# Mutating a minibinder against Pseudomonas invasin

The target is invasin from Pseudomonas: MNIITLTMQLPEGHQLPEAGRTEVSVLNAAGAQISVSGGQGSNVAPKEPGAQQPWQYRFLVDSKTTRVGEELLVKARVYRADTALFLEAEQAFTWDGGNQHVDIPLSLAPASLAETVQAPAFGS

The starting minibinder: GTVYAELGDDSLTVEVDDDGNLSPEYSNDDPYDPDYFFQAQLADDDRLYVYLYDEDGDEIEVIYDLN

A model of the two together, with the target as the first chain:
């Protein structure tokens, strides 16, 4: 088995919400969710000793479930305590058959657009 | 199939469909300080690895053979 380490990168000037929720998942080329993690509160991933703000997601892959050269899709979502989507990422990478380290930059979600509901009363 | 794991007040149910897709549902009873983390993944084609972490950072690993 091999270990893939995802380094989740926050947008400049932003921090994880203290009472938020995170979801990180990895999908294979067929769209099956082969790895999933979630956390709530300030501790959204296992902390590493001596790191200032490391947010890493590590998962196992092997040749029985994943082919060398297969494109994997990483999806990440961070929600605030009021359940509003705050940060997101959707990034593909190719498994090279070994241990890998992949940087996953998160982006601010369009929270103002997420509050727009398609309802007859508003018309827009 | 469905797999269930508990650690303290936390519980996790993972459904695995015929295509190997994982659908987790996590529950925590502490509405005032809900601090939890879980991970679930398939490996070895037929094994589900489930990890739960408590508030002290202690880990429970559970391995389910799906065959």
């Amino acid at each position: 088995m091999n270990i893939i380490t995802l380094t989740m990168q926050l947008p400049e000037g932003h921090q994880l919400p203290e009472a938020g929720r995170t979801e990180v998942s990895v999908l294979n080329a067929a769209g099956a969710q082969i790895s999933v993690s979630g956390g709530q509160g300030s501790n959204v991933a296992p902390k590493e000793p001596g790191a200032q703000q490391p947010w890493q997601y590590r998962f196992l892959v092997d040749s029985k479930t994943t082919r060398v050269g297969e494109e994997l899709l990483v999806k990440a979502r961070v929600y605030r305590a009021d359940t509003a989507l705050f940060l997101e990422a959707e990034q593909a990478f190719t498994w090279d058959g070994g241990n890998q380290h992949v940087d996953i930059p998160l982006s601010l979600a369009p929270a103002s657009l997420a509050e727009t509901v398609q309802a007859p009363a508003f018309g827009s | 199939g469905t797999v269930y794991a508990e650690l303290g007040d936390d519980s996790l149910t993972v459904e695995v469909d015929d295509d190997g897709n994982l659908s987790p549902e996590y529950s925590n009873d502490d509405p005032y300080d809900p601090d939890y983390f879980f991970q679930a993944q398939l490996a070895d084609d037929d094994r589900l690895y489930v990890y739960l972490y408590d508030e002290d950072g202690d880990e429970i690993e559970v391995i389910y053979d799906l065959n």

All structures and outcomes described here were predicted by computation, not measured in experiments.

## The binder's fourth strand and the loop before it

With Y36H+F38Q, the binder was predicted to grip the target worse than the baseline, at this point the starting design. The binder's Tyr36 had rested against target Gly39 and Gln40, and its Phe38 against Ser37 and Gly38, each also making a backbone hydrogen bond. The mutant had no reliable pose. Smaller, more polar side chains may have covered this glycine-rich stretch poorly, though neither mutation could be blamed alone.

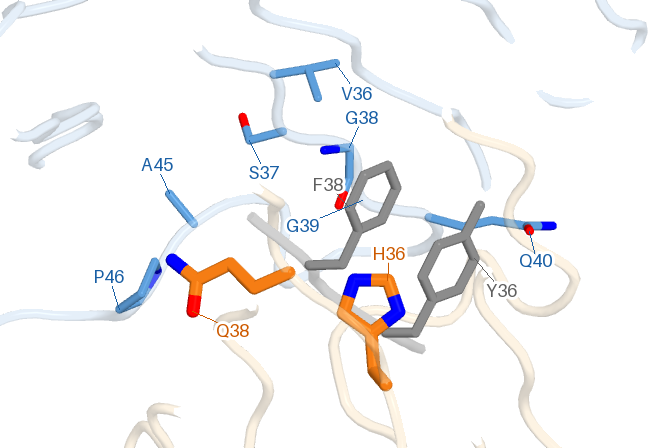
Y36H+F38Q laid onto the baseline pose near target Ser37, Gly38, Gly39 and Gln40, with old side chains gray, new ones orange and target residues blue. Each close-up shows one of several predicted models, with close polar atoms joined by dashes; a bond that most other predictions lack is treated as absent in the text.

Predicted binding under P34D+Q39T was impaired. The binder's loop residue Pro34 had leaned on target Gln40, while its Gln39 had touched Ser37 and Tyr57 and hydrogen-bonded to the backbone of Arg58. No dependable complex emerged. Aspartate may have loosened the loop, or threonine may have been too short to reach Arg58.

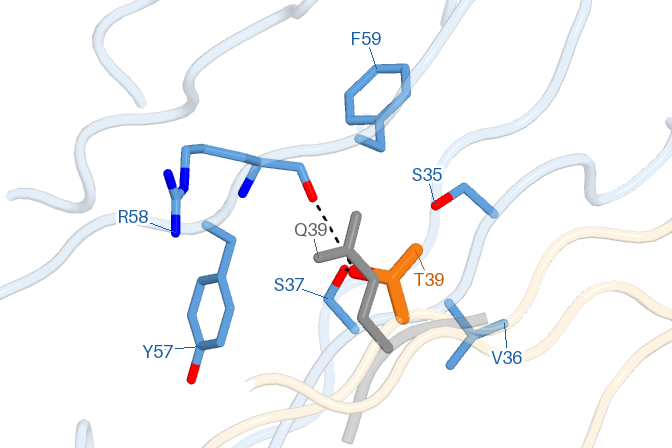
Q39T near target Ser37, Tyr57 and Arg58.

A quick look at Q39W suggested that it hurt predicted binding. The binder could not be placed with confidence once tryptophan replaced the glutamine that bonded to target Arg58. With both a shorter and a bulkier replacement now tried, glutamine's slender shape and amide tip seemed well matched to this site.

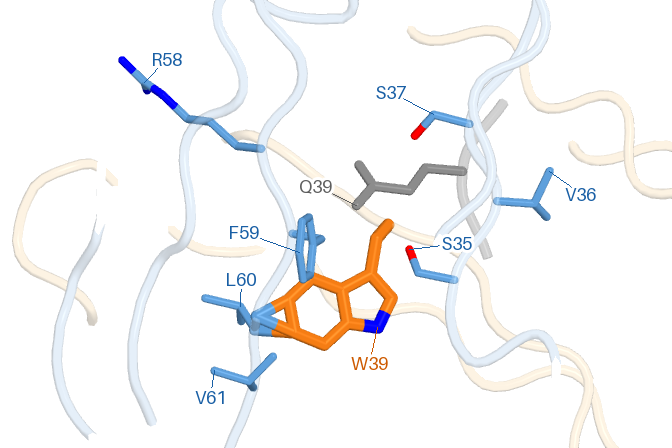
Q39W near target Ser37, Arg58 and Phe59.

Given F37L+F38L, modelled binding dropped. The binder's Phe37 had lain against target Ser37, Gly38 and Pro46, with Phe38 next along the strand. The leucines kept the hydrophobic character but left the pose uncertain, hinting that at least one flat ring mattered.

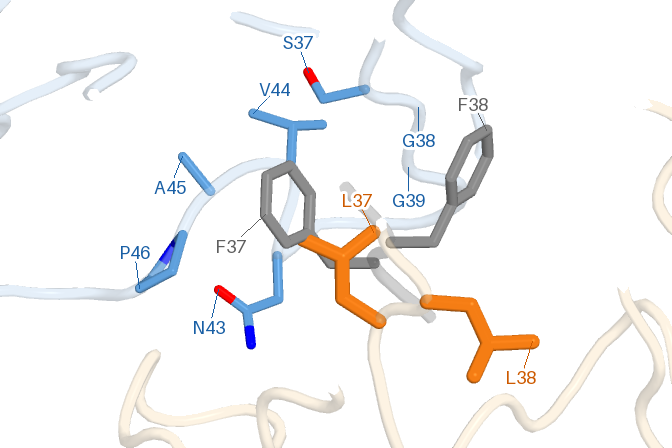
F37L+F38L laid onto the baseline pose near target Ser37, Gly38 and Pro46.

Following D35F+F38Y, expected affinity decreased relative to the baseline. The binder's loop residue Asp35 had only grazed the target loop from Gln40 to Asn43. This mutant exchanged its charge for a hydrophobic ring and added a hydroxyl to the ring at position 38. It yielded no trustworthy pose, and the two effects could not be separated from this result.

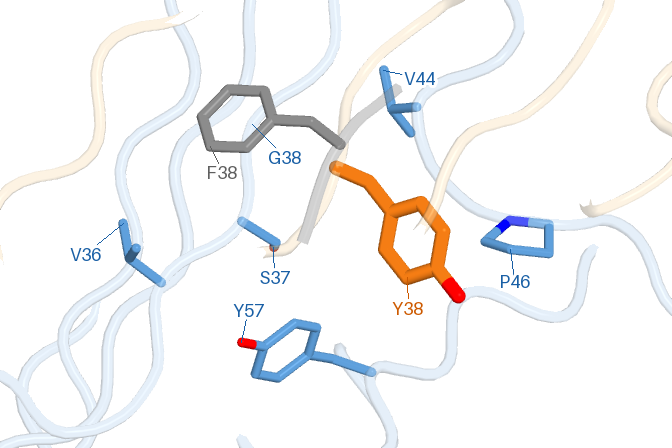
F38Y, from D35F+F38Y, laid onto the baseline pose near target Val36, Ser37 and Gly38.

## Around the target's Gln33 and Ile34

In the L22A+P34I mutant, interaction with the target was predicted to be disfavoured. Leu22, on the binder's third strand, had hydrogen-bonded through its backbone to target Gln33 and set its side chain against Val36. Alanine could keep such bonds but would offer little hydrophobic surface, while isoleucine removed the proline beside target Gln40. Either change might account for the unsettled pose.

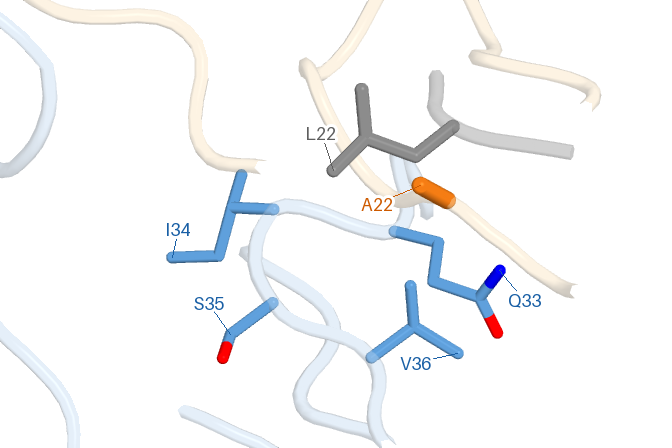
L22A, from L22A+P34I, laid onto the baseline pose near target Gln33, Ile34 and Val36.

With L42F+D45K, the modelled binder held the target less well. Its Leu42 had paired backbone to backbone with target Ile34, and its Asp45 had brushed Lys64 and Thr65. The mutant's placement was unreliable. A larger ring might have disturbed the strand pairing, or the new lysine might have been repelled by target Lys64.

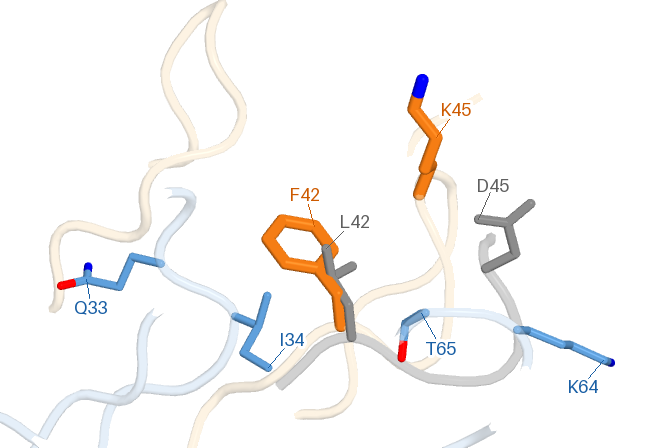
L42F+D45K near target Gln33, Ile34, Lys64 and Thr65.

## Facing the target's Ser37 and Gly38

Computed binding under F38M was weakened. Flexible methionine replaced the binder ring that had covered target Ser37 and Gly38, and no convincing pose was found. Because this mutation came alone, it suggested that hydrophobicity was not enough at position 38. Glycine has no side chain, so it can leave a flat patch of backbone suited to an aromatic face.

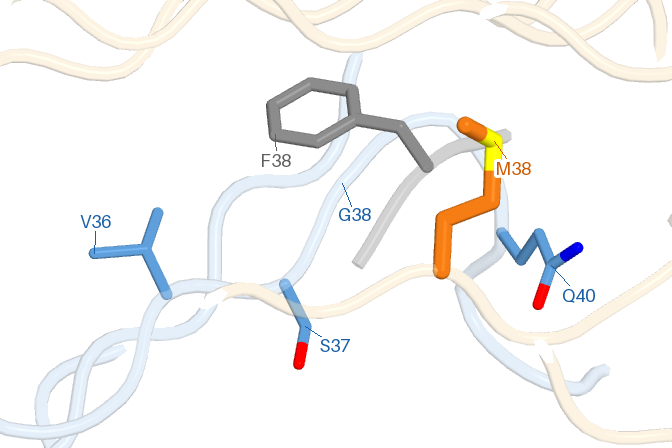
F38M near target Val36, Ser37, Gly38 and Gln40.

At a glance, F38Y helped predicted binding greatly, and this mutant became the baseline. Like phenylalanine, the binder's Tyr38 lay against target Ser37 and Gly38 and kept the backbone hydrogen bond to Gly38. These unchanged contacts did not explain the gain, although a hydroxyl might suit a partly exposed ring. The result also pointed to D35F as the likely liability in D35F+F38Y.

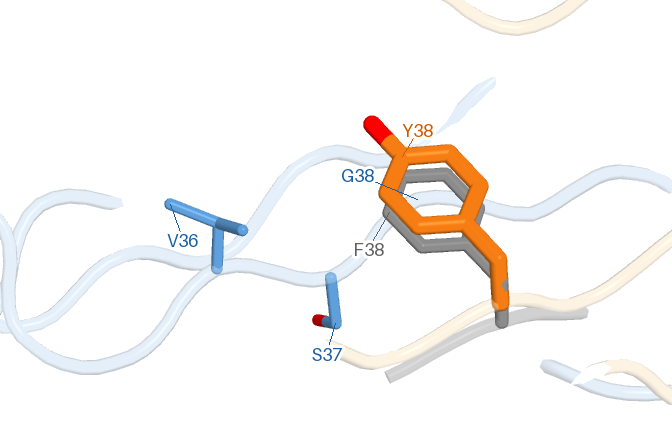
F38Y near target Val36, Ser37 and Gly38.

## The binder's loops at the rim

Given D33K, predicted binding fell sharply. Neither aspartate nor lysine at this binder loop position touched the target consistently, yet contacts vanished elsewhere. The binder's Leu22 lost target Ile34, its Asp35 lost Gly41, and its Asp44 lost a salt bridge to Lys64. The charge reversal may have altered the loop and shifted the whole binder, an indirect effect that the local contacts could not establish.

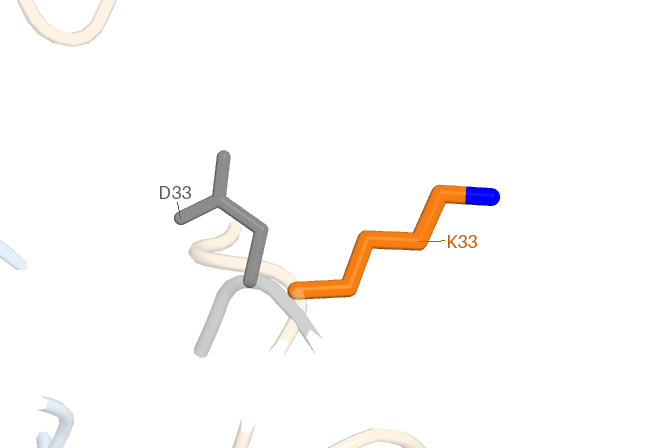
D33K, with the old binder laid onto the new pose and no target residue near enough to draw.

Following D19N, computed affinity was maintained at about the baseline level, and the mutation was not kept. Both side chains merely skimmed target Ala32, so the charge seemed to matter little here. Elsewhere, the binder's Phe37 took over contact with target Tyr57 from Gln39, and its Asp44 reached Met1.

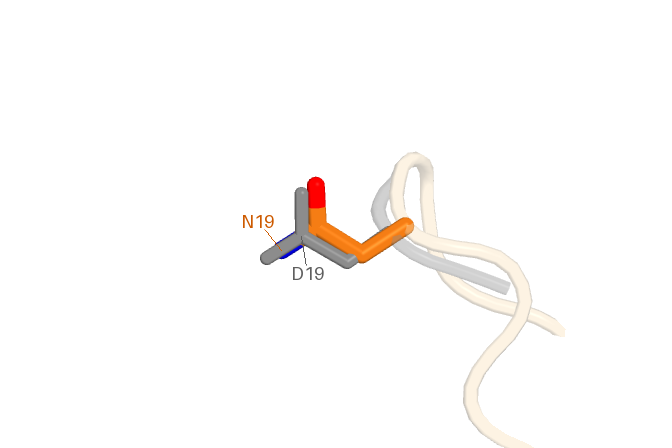
D19N, with no target residue near enough to draw.

## Beside the target's Phe59 and Leu60

In the Q41N+Y53R mutant, interaction with the target was predicted to be strongly favoured, and both mutations joined F38Y in the baseline. The binder's Gln41 had touched target Ser35, Phe59 and Leu60 and hydrogen-bonded to the Leu60 backbone. Asn41 gave up the Ser35 contact, kept the rest and added a hydrogen bond to the backbone of Ile34. The binder's Ala43 and Tyr49 also came to rest on target Leu60.

On the binder's fifth strand, Tyr53 had scarcely reached target Asn43, and Arg53 made no lasting contact. A shorter amide bridging neighbouring target strands was therefore a plausible explanation, but neither mutation was tested alone.

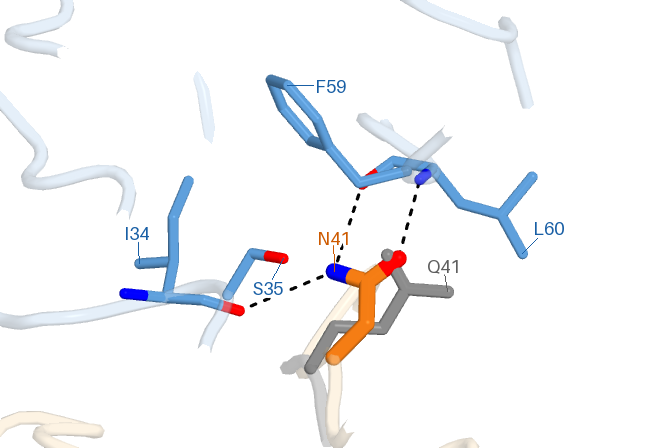
Q41N, from Q41N+Y53R, near target Ile34, Ser35, Phe59 and Leu60.

## Along the paired strands

With N21L, the binder was predicted to grip the target far worse. Its Asn21 had sat against target Ala32 and hydrogen-bonded to the backbone of Gln33. Leucine is similar in size but cannot make that side-chain bond, which probably contributed to the loss of a well-defined pose.

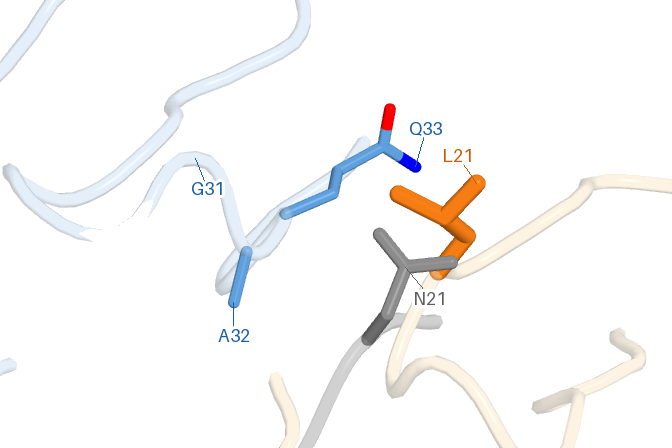
N21L near target Gly31, Ala32 and Gln33.

Modelled binding under Y38S+R47S was severely impaired. The binder's Tyr38 had covered target Ser37 and Gly38, whereas its Arg47 had made only glancing contact with Met1. The mutant could not be reliably positioned. Losing the ring fitted the earlier results at position 38, though R47S may also have contributed.

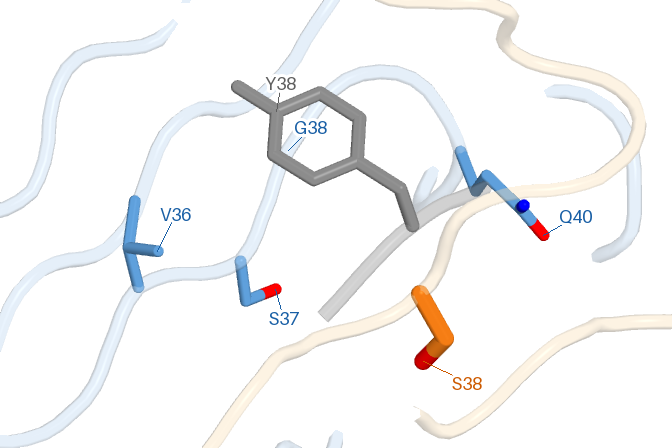
Y38S, from Y38S+R47S, near target Val36, Ser37, Gly38 and Gln40.

A quick check of A40T showed that it hurt predicted binding badly. The binder's Ala40 had paired with the backbone of target Val36. Thr40 retained that pairing and added hydrogen bonds with Ser35 and Val36, but the binder's Phe37 lost contact with target Ser37. The branched side chain may have crowded the paired strands, and the extra hydrogen bonds evidently did not compensate.

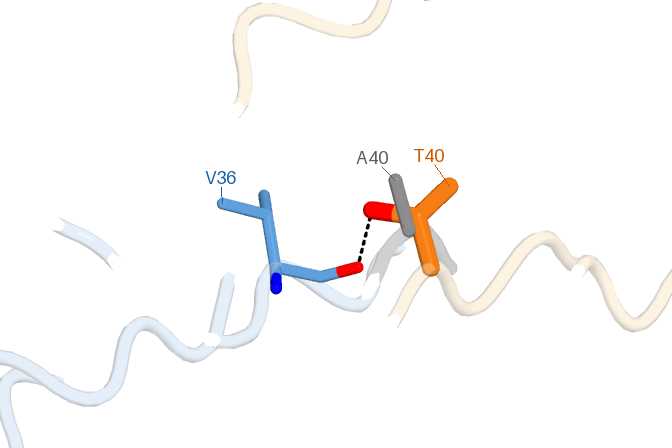
A40T beside target Val36.

Given F37L, expected binding dropped steeply. In this baseline, the binder's Phe37 had spanned target Ser37, Asn43 and Tyr57, and with leucine no credible pose remained. This isolated one half of the earlier F37L+F38L mutant and suggested that position 37 needed a broad ring of its own.

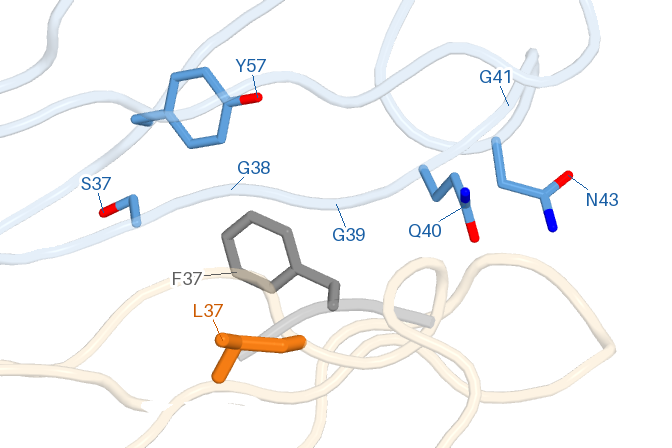
F37L near target Ser37, Gly38, Asn43 and Tyr57.

## The whole interface

The best design carried F38Y+Q41N+Y53R. It was predicted to bind far better than the starting minibinder, with a confidently modelled interface.

Its sequence: GTVYAELGDDSLTVEVDDDGNLSPEYSNDDPYDPDYFYQANLADDDRLYVYLRDEDGDEIEVIYDLN

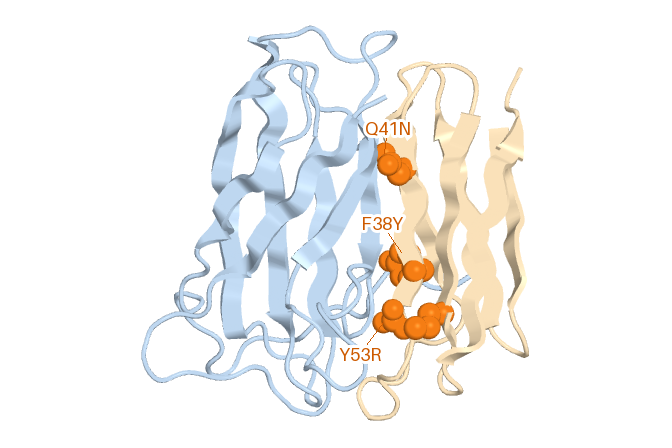
The final complex, with the target pale blue, the binder pale orange and the side chains changed by F38Y+Q41N+Y53R as orange spheres.

The predictions favoured a binder that paired with the target's strand edge, with binder residues 36, 38, 40 and 42 bonding to the backbones of target Gln40, Gly38, Val36 and Ile34. Along this stretch, the preferred side chains were aromatic at 37 and 38, with tyrosine best among those tried at 38, and small at 40.

Amides that reached the target's backbone were also favoured: binder Asn21 to Gln33, Gln39 to Arg58, and Asn41, introduced alongside Arg53, to Ile34 and Leu60. Hydrophobic contacts completed the modelled interface, with binder Leu22 and Pro24 against target Val36, and Ala43 and Tyr49 against Met1 and Leu60.

The predictions argued against non-aromatic replacements at binder positions 37 and 38, leucine at 21, tryptophan at 39 and threonine at 40. They also disfavoured lysine at 33 and probably phenylalanine at 35, even though those loop positions had little or no direct contact with the target.